Side-chain variants of a minibinder against 1,4-dihydroxy-2-naphthoyl-CoA hydrolase

The target was 1,4-dihydroxy-2-naphthoyl-CoA hydrolase from Clostridia, with the sequence: MDKAITRIKVRYAETDKMGIVHHANYYVYFEAAREDLIELSGIKYSEMEEIGVMMPLVETKCKYHEGAKYGDYILVETSIGRLTPIKVEINYRVIREEDGRVLATGQTIQTFVDSRSFKILNLMKKHPNIWAKFQIIQQ

The starting design was a minibinder of 66 residues: NYRALRLERNSILKDLVSVLANYHAAVALAKTDPKEGERRMKEARKEFRKVLAALRKVLRALAALQ

All structures and binding outcomes described here were computed, and none was tested by experiment.

The first round examined lysine in place of Phe48, on the binder's second helix, and the prediction was a large gain in binding. The starting design had no reliable placement on the target, whereas the variant docked with Lys48 hydrogen-bonded to the backbone of target Glu97 and Glu98. A positively charged donor probably suited this acidic loop better than an aromatic ring did. The variant became the working design.

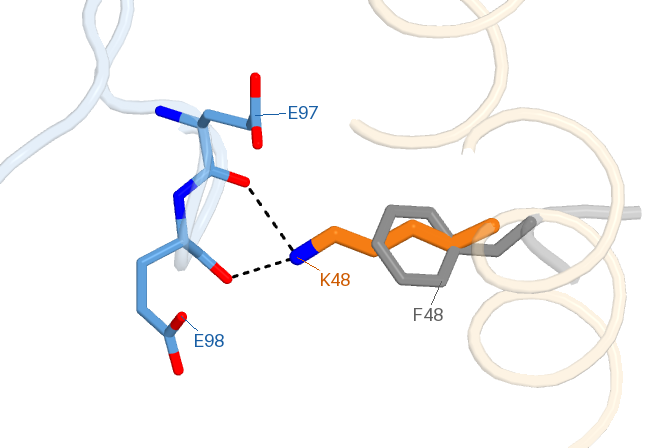
Lysine in place of Phe48 beside target Glu97 and Glu98, with the old side chain gray, the new one orange and the target's residues blue. The close-ups each come from a single predicted structure, whose polar contacts are dashed; a bond that most other predictions lack is treated as absent in the text.

Our model estimated that tryptophan in place of Leu13, on the first helix, together with tyrosine in place of Leu52, on the second, greatly diminished binding. Trp13 kept the leucine's contacts with target Ile5 and Arg7 and added Leu75. Tyr52 exchanged a faint contact with target Glu97 for packing against Lys3, Ile5 and Glu77 and a hydrogen bond to Glu77. These contacts belonged to a different pose, suggesting that the original arrangement could not accommodate one or both larger rings.

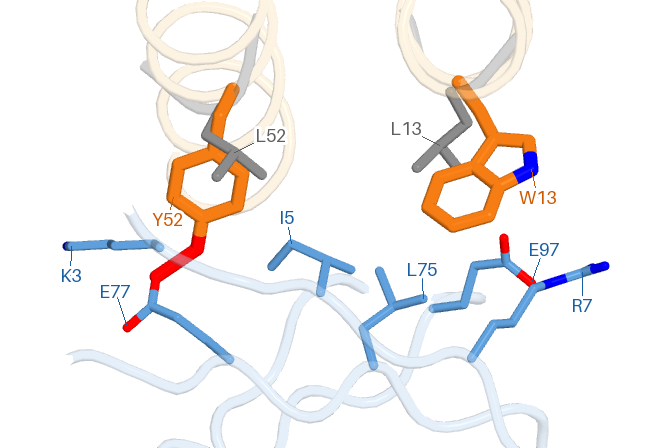
Tryptophan and tyrosine in place of Leu13 and Leu52 near target Ile5, Arg7 and Glu77, with the old binder laid onto the new pose.

With aspartate in place of Lys14, the complex was predicted to form far less readily. Lys14, on the first helix, had made a salt bridge with target Asp2 and rested against Ile5, but the variant could not be placed with confidence. Repulsion between the new carboxylate and target Asp2 was a likely cause.

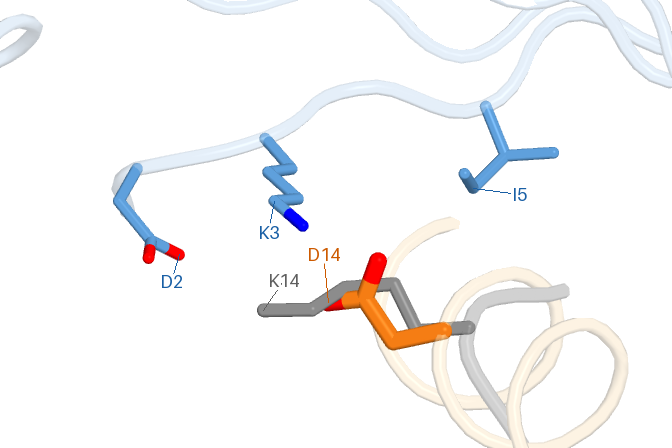
Aspartate in place of Lys14, laid onto the earlier pose beside target Asp2, Lys3 and Ile5.

The fourth round tested aspartate in place of His24, and predicted binding fell sharply. From the first helix, His24 had lain against target Asp99, Gly100 and Arg101 and hydrogen-bonded to their backbone. No dependable pose remained after the edit, perhaps because aspartate brought negative charge to an acidic loop and had no side-chain hydrogen to donate.

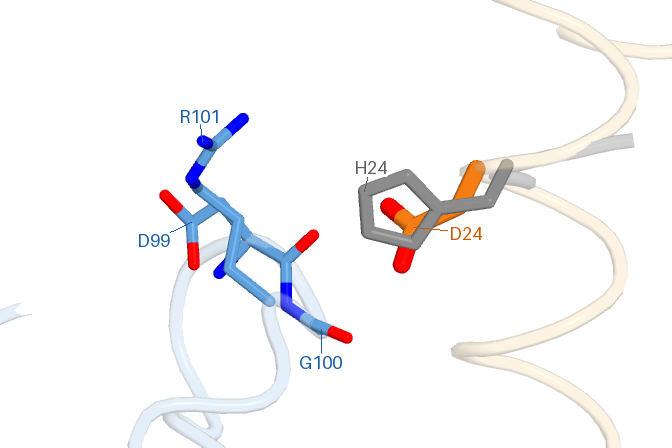
Aspartate in place of His24, overlaid on the earlier pose at target Asp99, Gly100 and Arg101.

The model estimated that methionine in place of both Arg3 and Leu52 boosted binding. Met52 packed against target Glu97, which the leucine had only grazed. Near the binder's amino terminus, Met3 merely brushed target Glu39 and Leu40, giving up the arginine's hydrogen bonds to their backbone, and binder His24 lost its bond to target Gly100. Better packing at position 52 may have outweighed these losses, although neither edit was tested alone. Both were carried forward.

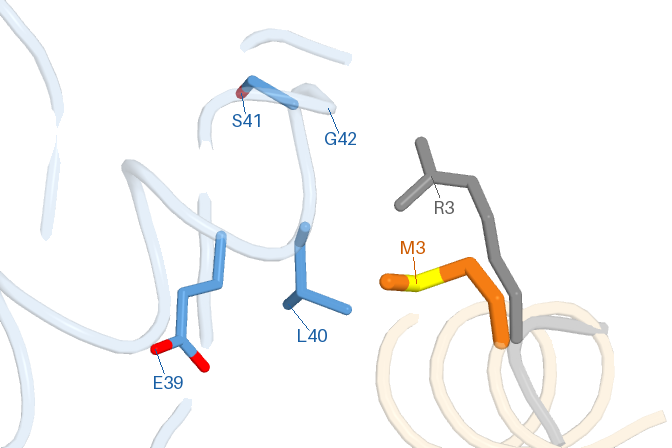
Methionine in place of Arg3 near target Glu39 and Leu40.

With asparagine in place of Lys14 and glutamate in place of Ala28, the complex was expected to form about as readily as before. Asn14 lost the salt bridge but packed against target Asp2 and Ile5 and hydrogen-bonded to the backbone of Lys3, which may have compensated. Binder position 28 made no lasting contact in either form, and binder Leu7 lost its packing on target Leu40. A positive charge at position 14 thus seemed dispensable, but neither edit was kept.

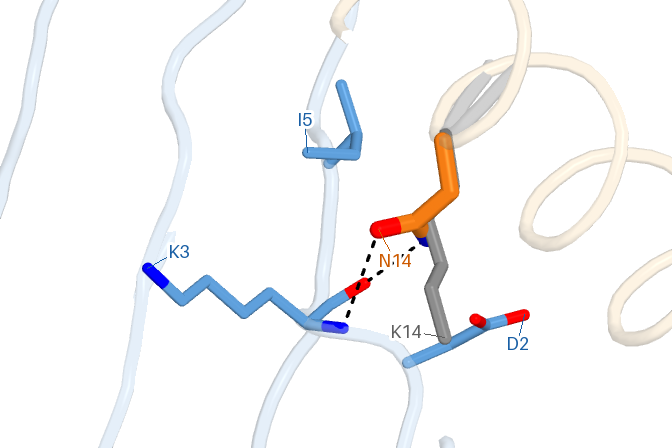
Asparagine in place of Lys14 beside target Asp2, Lys3 and Ile5.

The seventh round paired asparagine in place of Met3 with glutamine in place of Leu13, and the prediction was much weaker binding. Met3 had scarcely reached target Glu39 and Leu40, while Leu13 had packed against target Ile5 and Arg7. The variant had no convincing placement. Loss of the nonpolar leucine was the more plausible cause, though the two edits were not separated.

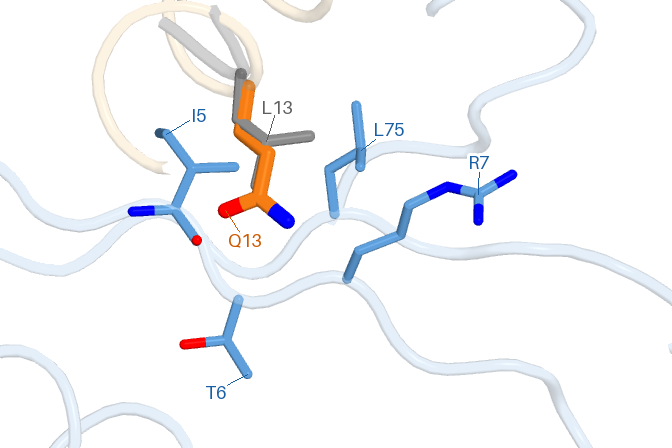
Glutamine in place of Leu13, laid onto the earlier pose near target Ile5, Arg7 and Leu75.

By the model's estimate, glutamate in place of Val17 severely diminished binding. Val17, midway along the first helix, had sat against Ile5, Leu75 and Ile95, a hydrophobic patch on the target's strands. The variant did not dock reliably, presumably because burying a carboxylate there would strip it of water with little in return.

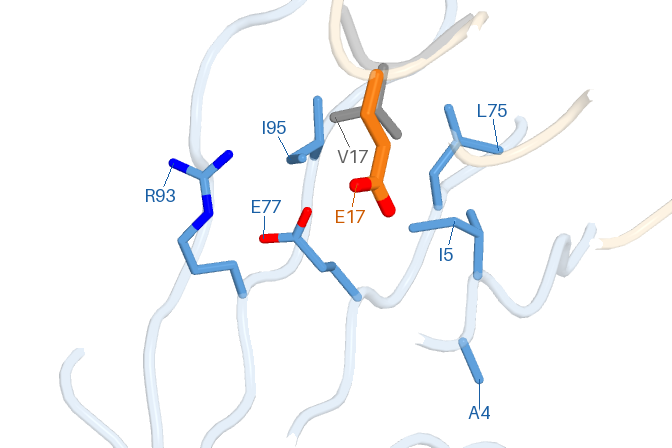
Glutamate in place of Val17, superimposed on the earlier pose at target Ile5, Leu75 and Ile95.

With histidine in place of Met3 and leucine in place of Met52, the complex was predicted to form less readily. His3 gained packing and a backbone hydrogen bond at target Leu40, but binder Leu7 lost its packing there, and Leu52 again only skimmed target Glu97. This agreed with a benefit from methionine at position 52 without isolating it. The working design kept both methionines.

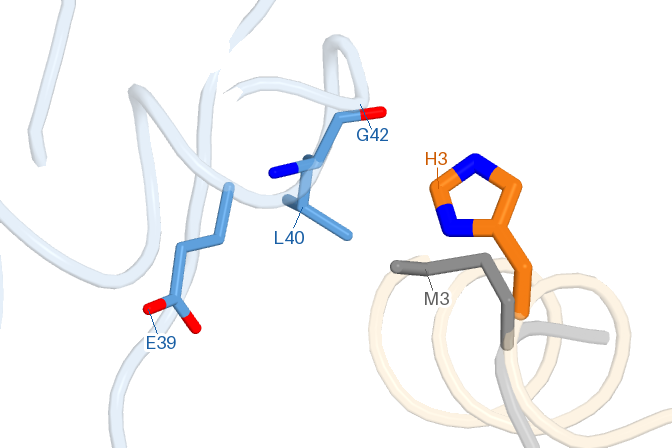
Histidine in place of Met3 near target Glu39, Leu40 and Gly42.

The tenth round examined leucine in place of Asn10 with phenylalanine in place of Val17, for a large predicted loss of binding. Asn10, on the first helix, had hydrogen-bonded to the backbone of target Lys3 and Ile5 and packed against Leu40. A leucine side chain cannot make such bonds, and phenylalanine may have been too bulky for the valine's place on target Ile5, Leu75 and Ile95. Either could explain why no trustworthy pose emerged.

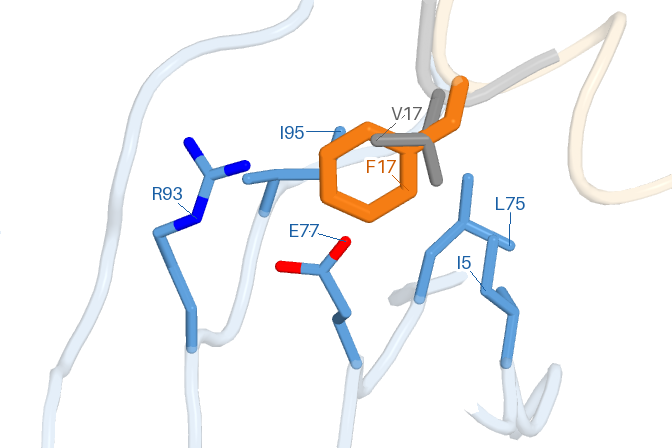
Phenylalanine in place of Val17 near target Ile5, Leu75 and Ile95.

Our model estimated that isoleucine in place of Leu7 left binding essentially unchanged. On the first helix, the leucine's packing against target Leu40 dwindled to a light touch with isoleucine, and binder Arg6 also lost its packing there. These contacts apparently contributed little, and the working design retained Leu7.

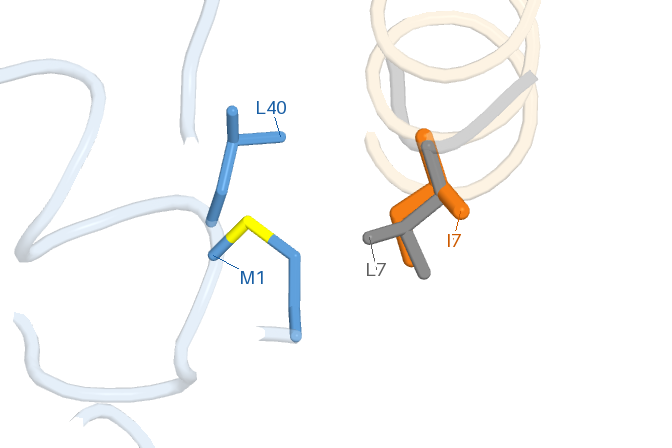
Isoleucine in place of Leu7 beside target Met1 and Leu40.

With tryptophan in place of Leu7 and histidine in place of Lys48, the modelled complex formed less readily. Trp7 still packed against target Leu40 and added a hydrogen bond to its backbone, although binder Arg6 lost its packing there. His48 made no steady contact where the lysine had bonded to target Glu97 and Glu98. Losing that hold on the loop seemed the likelier cause, but a cost from tryptophan could not be excluded.

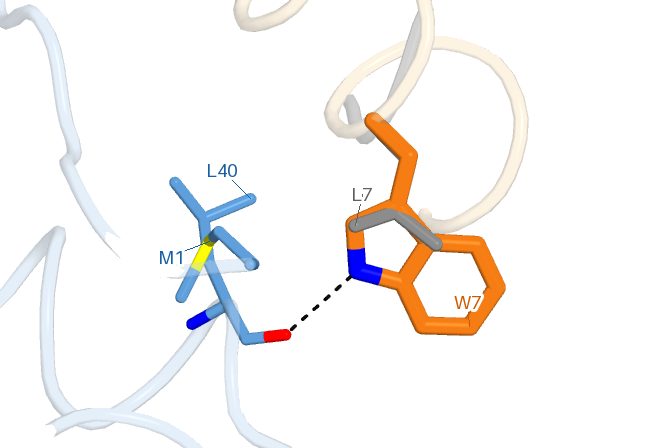
Tryptophan in place of Leu7 beside target Met1 and Leu40.

The thirteenth round tested glutamine in place of Val17, and the prediction was far weaker binding. The valine's packing against target Ile5, Leu75 and Ile95 gave way to an uncertain placement. Since glutamine is neutral, charge alone probably did not explain the earlier result with glutamate, and the patch appeared to disfavor longer polar side chains generally.

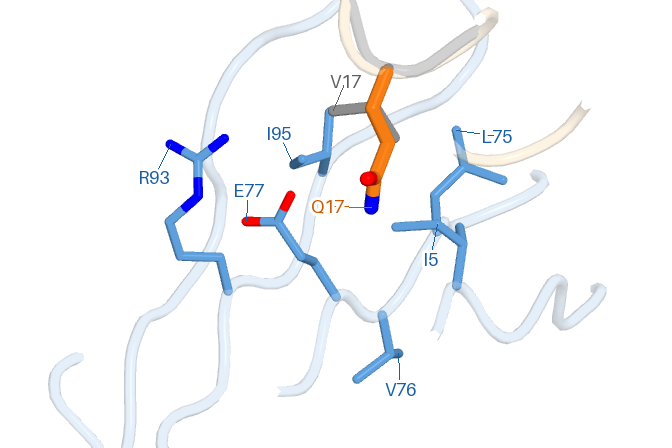
Glutamine in place of Val17, laid onto the earlier pose at target Ile5, Leu75 and Ile95.

The model estimated that glutamine in place of His24 boosted binding. In the working design, His24 by then made only glancing contact with target Asp99, Gly100 and Arg101. Gln24 hydrogen-bonded to the backbone of target Asp99 and packed against Gly100. Its flexible, neutral amide probably reached the loop more easily than the ring, without the repulsion expected of aspartate. The edit entered the working design.

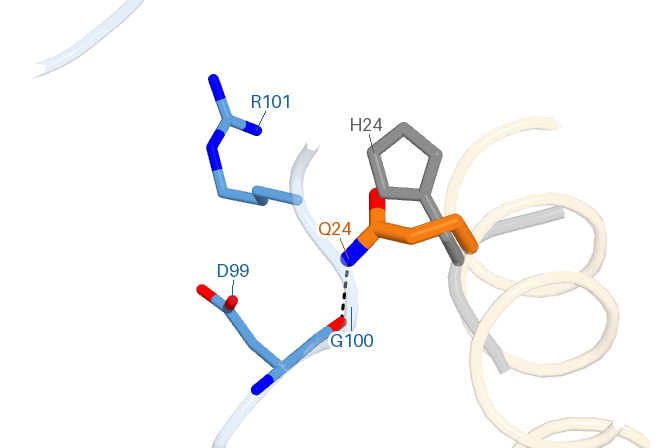
Glutamine in place of His24 beside target Asp99, Gly100 and Arg101.

With leucine in place of Lys48, the complex was predicted to form much less readily. The edit removed the amine that had bonded to the backbone of target Glu97 and Glu98, and the binder could no longer be positioned reliably. Taken with phenylalanine and histidine, leucine suggested that this position needed the reach and charged donor group of lysine.

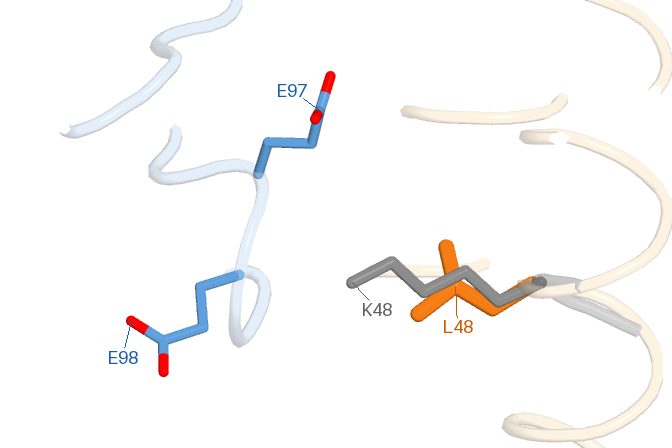
Leucine in place of Lys48, overlaid on the earlier pose beside target Glu97 and Glu98.

The sixteenth round combined valine in place of Asn10 with histidine in place of Leu20, and computed binding dropped steeply. No credible pose was found. Valine could not reproduce the asparagine's hydrogen bonds to target Lys3 and Ile5, while histidine put a polar ring where Leu20, on the first helix, had fitted against target Glu97 and Gly100. The share of each edit remained unknown.

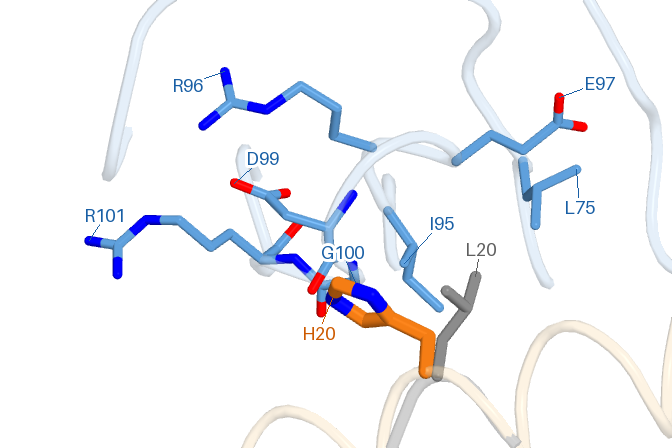
Histidine in place of Leu20, laid onto the earlier pose near target Glu97 and Gly100.

Our model estimated that lysine in place of Leu13 with phenylalanine in place of Leu20 greatly diminished binding. Leu13 had packed against target Ile5 and Arg7, and Leu20 against target Glu97 and Gly100, whereas the variant had no well-defined placement. Lysine may have been repelled by target Arg7, or phenylalanine may have crowded the loop. Neither edit was adopted.

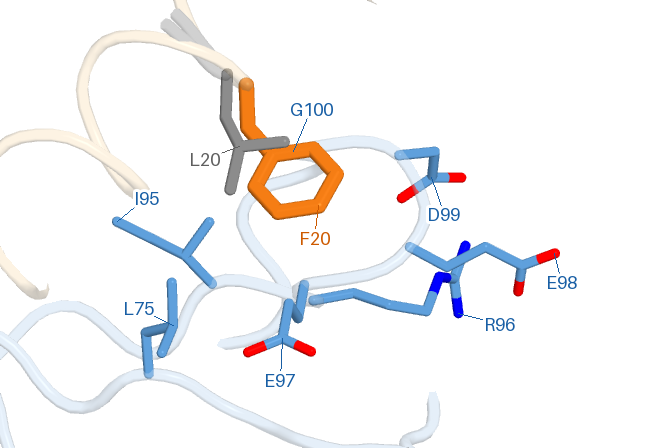
Phenylalanine in place of Leu20, superimposed on the earlier pose near target Glu97 and Gly100.

The best design overall, predicted to bind far better than the start and with a confidently modelled interface, carried Met3, Gln24, Lys48 and Met52: NYMALRLERNSILKDLVSVLANYQAAVALAKTDPKEGERRMKEARKEKRKVMAALRKVLRALAALQ

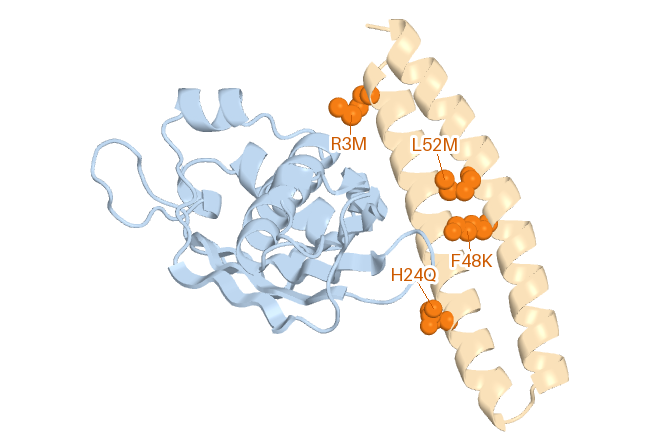
The whole final complex, with the target pale blue, the binder pale orange and the side chains that differ from the start as orange spheres.

The predictions favored a binder whose first helix laid aliphatic side chains across the target's strands and the adjoining loop. Val17 against target Ile5, Leu75 and Ile95 was the best-supported case, flanked by binder Leu13 and Leu20, which were changed only in paired edits. Around this core they favored hydrogen bonds to the target's backbone: a small amide at binder position 10 for target Lys3 and Ile5, also inferred from paired edits, glutamine at 24 for target Asp99, and above all lysine at 48 for target Glu97 and Glu98. Methionine at 52 probably added useful packing. Binder Arg6 formed salt bridges with target Asp36 and Glu39, and binder Leu16, Tyr23 and Leu55 supplied further packing, but these were never varied.

Binder position 14 accepted lysine or asparagine, and position 7 leucine or isoleucine. The predictions argued against aspartate at 14 or 24, where it faced acidic target residues, against polar side chains at 17, and against nonpolar ones at 48. Less certainly, they also disfavored nonpolar residues at 10 and polar or bulky aromatic replacements elsewhere in the aliphatic core.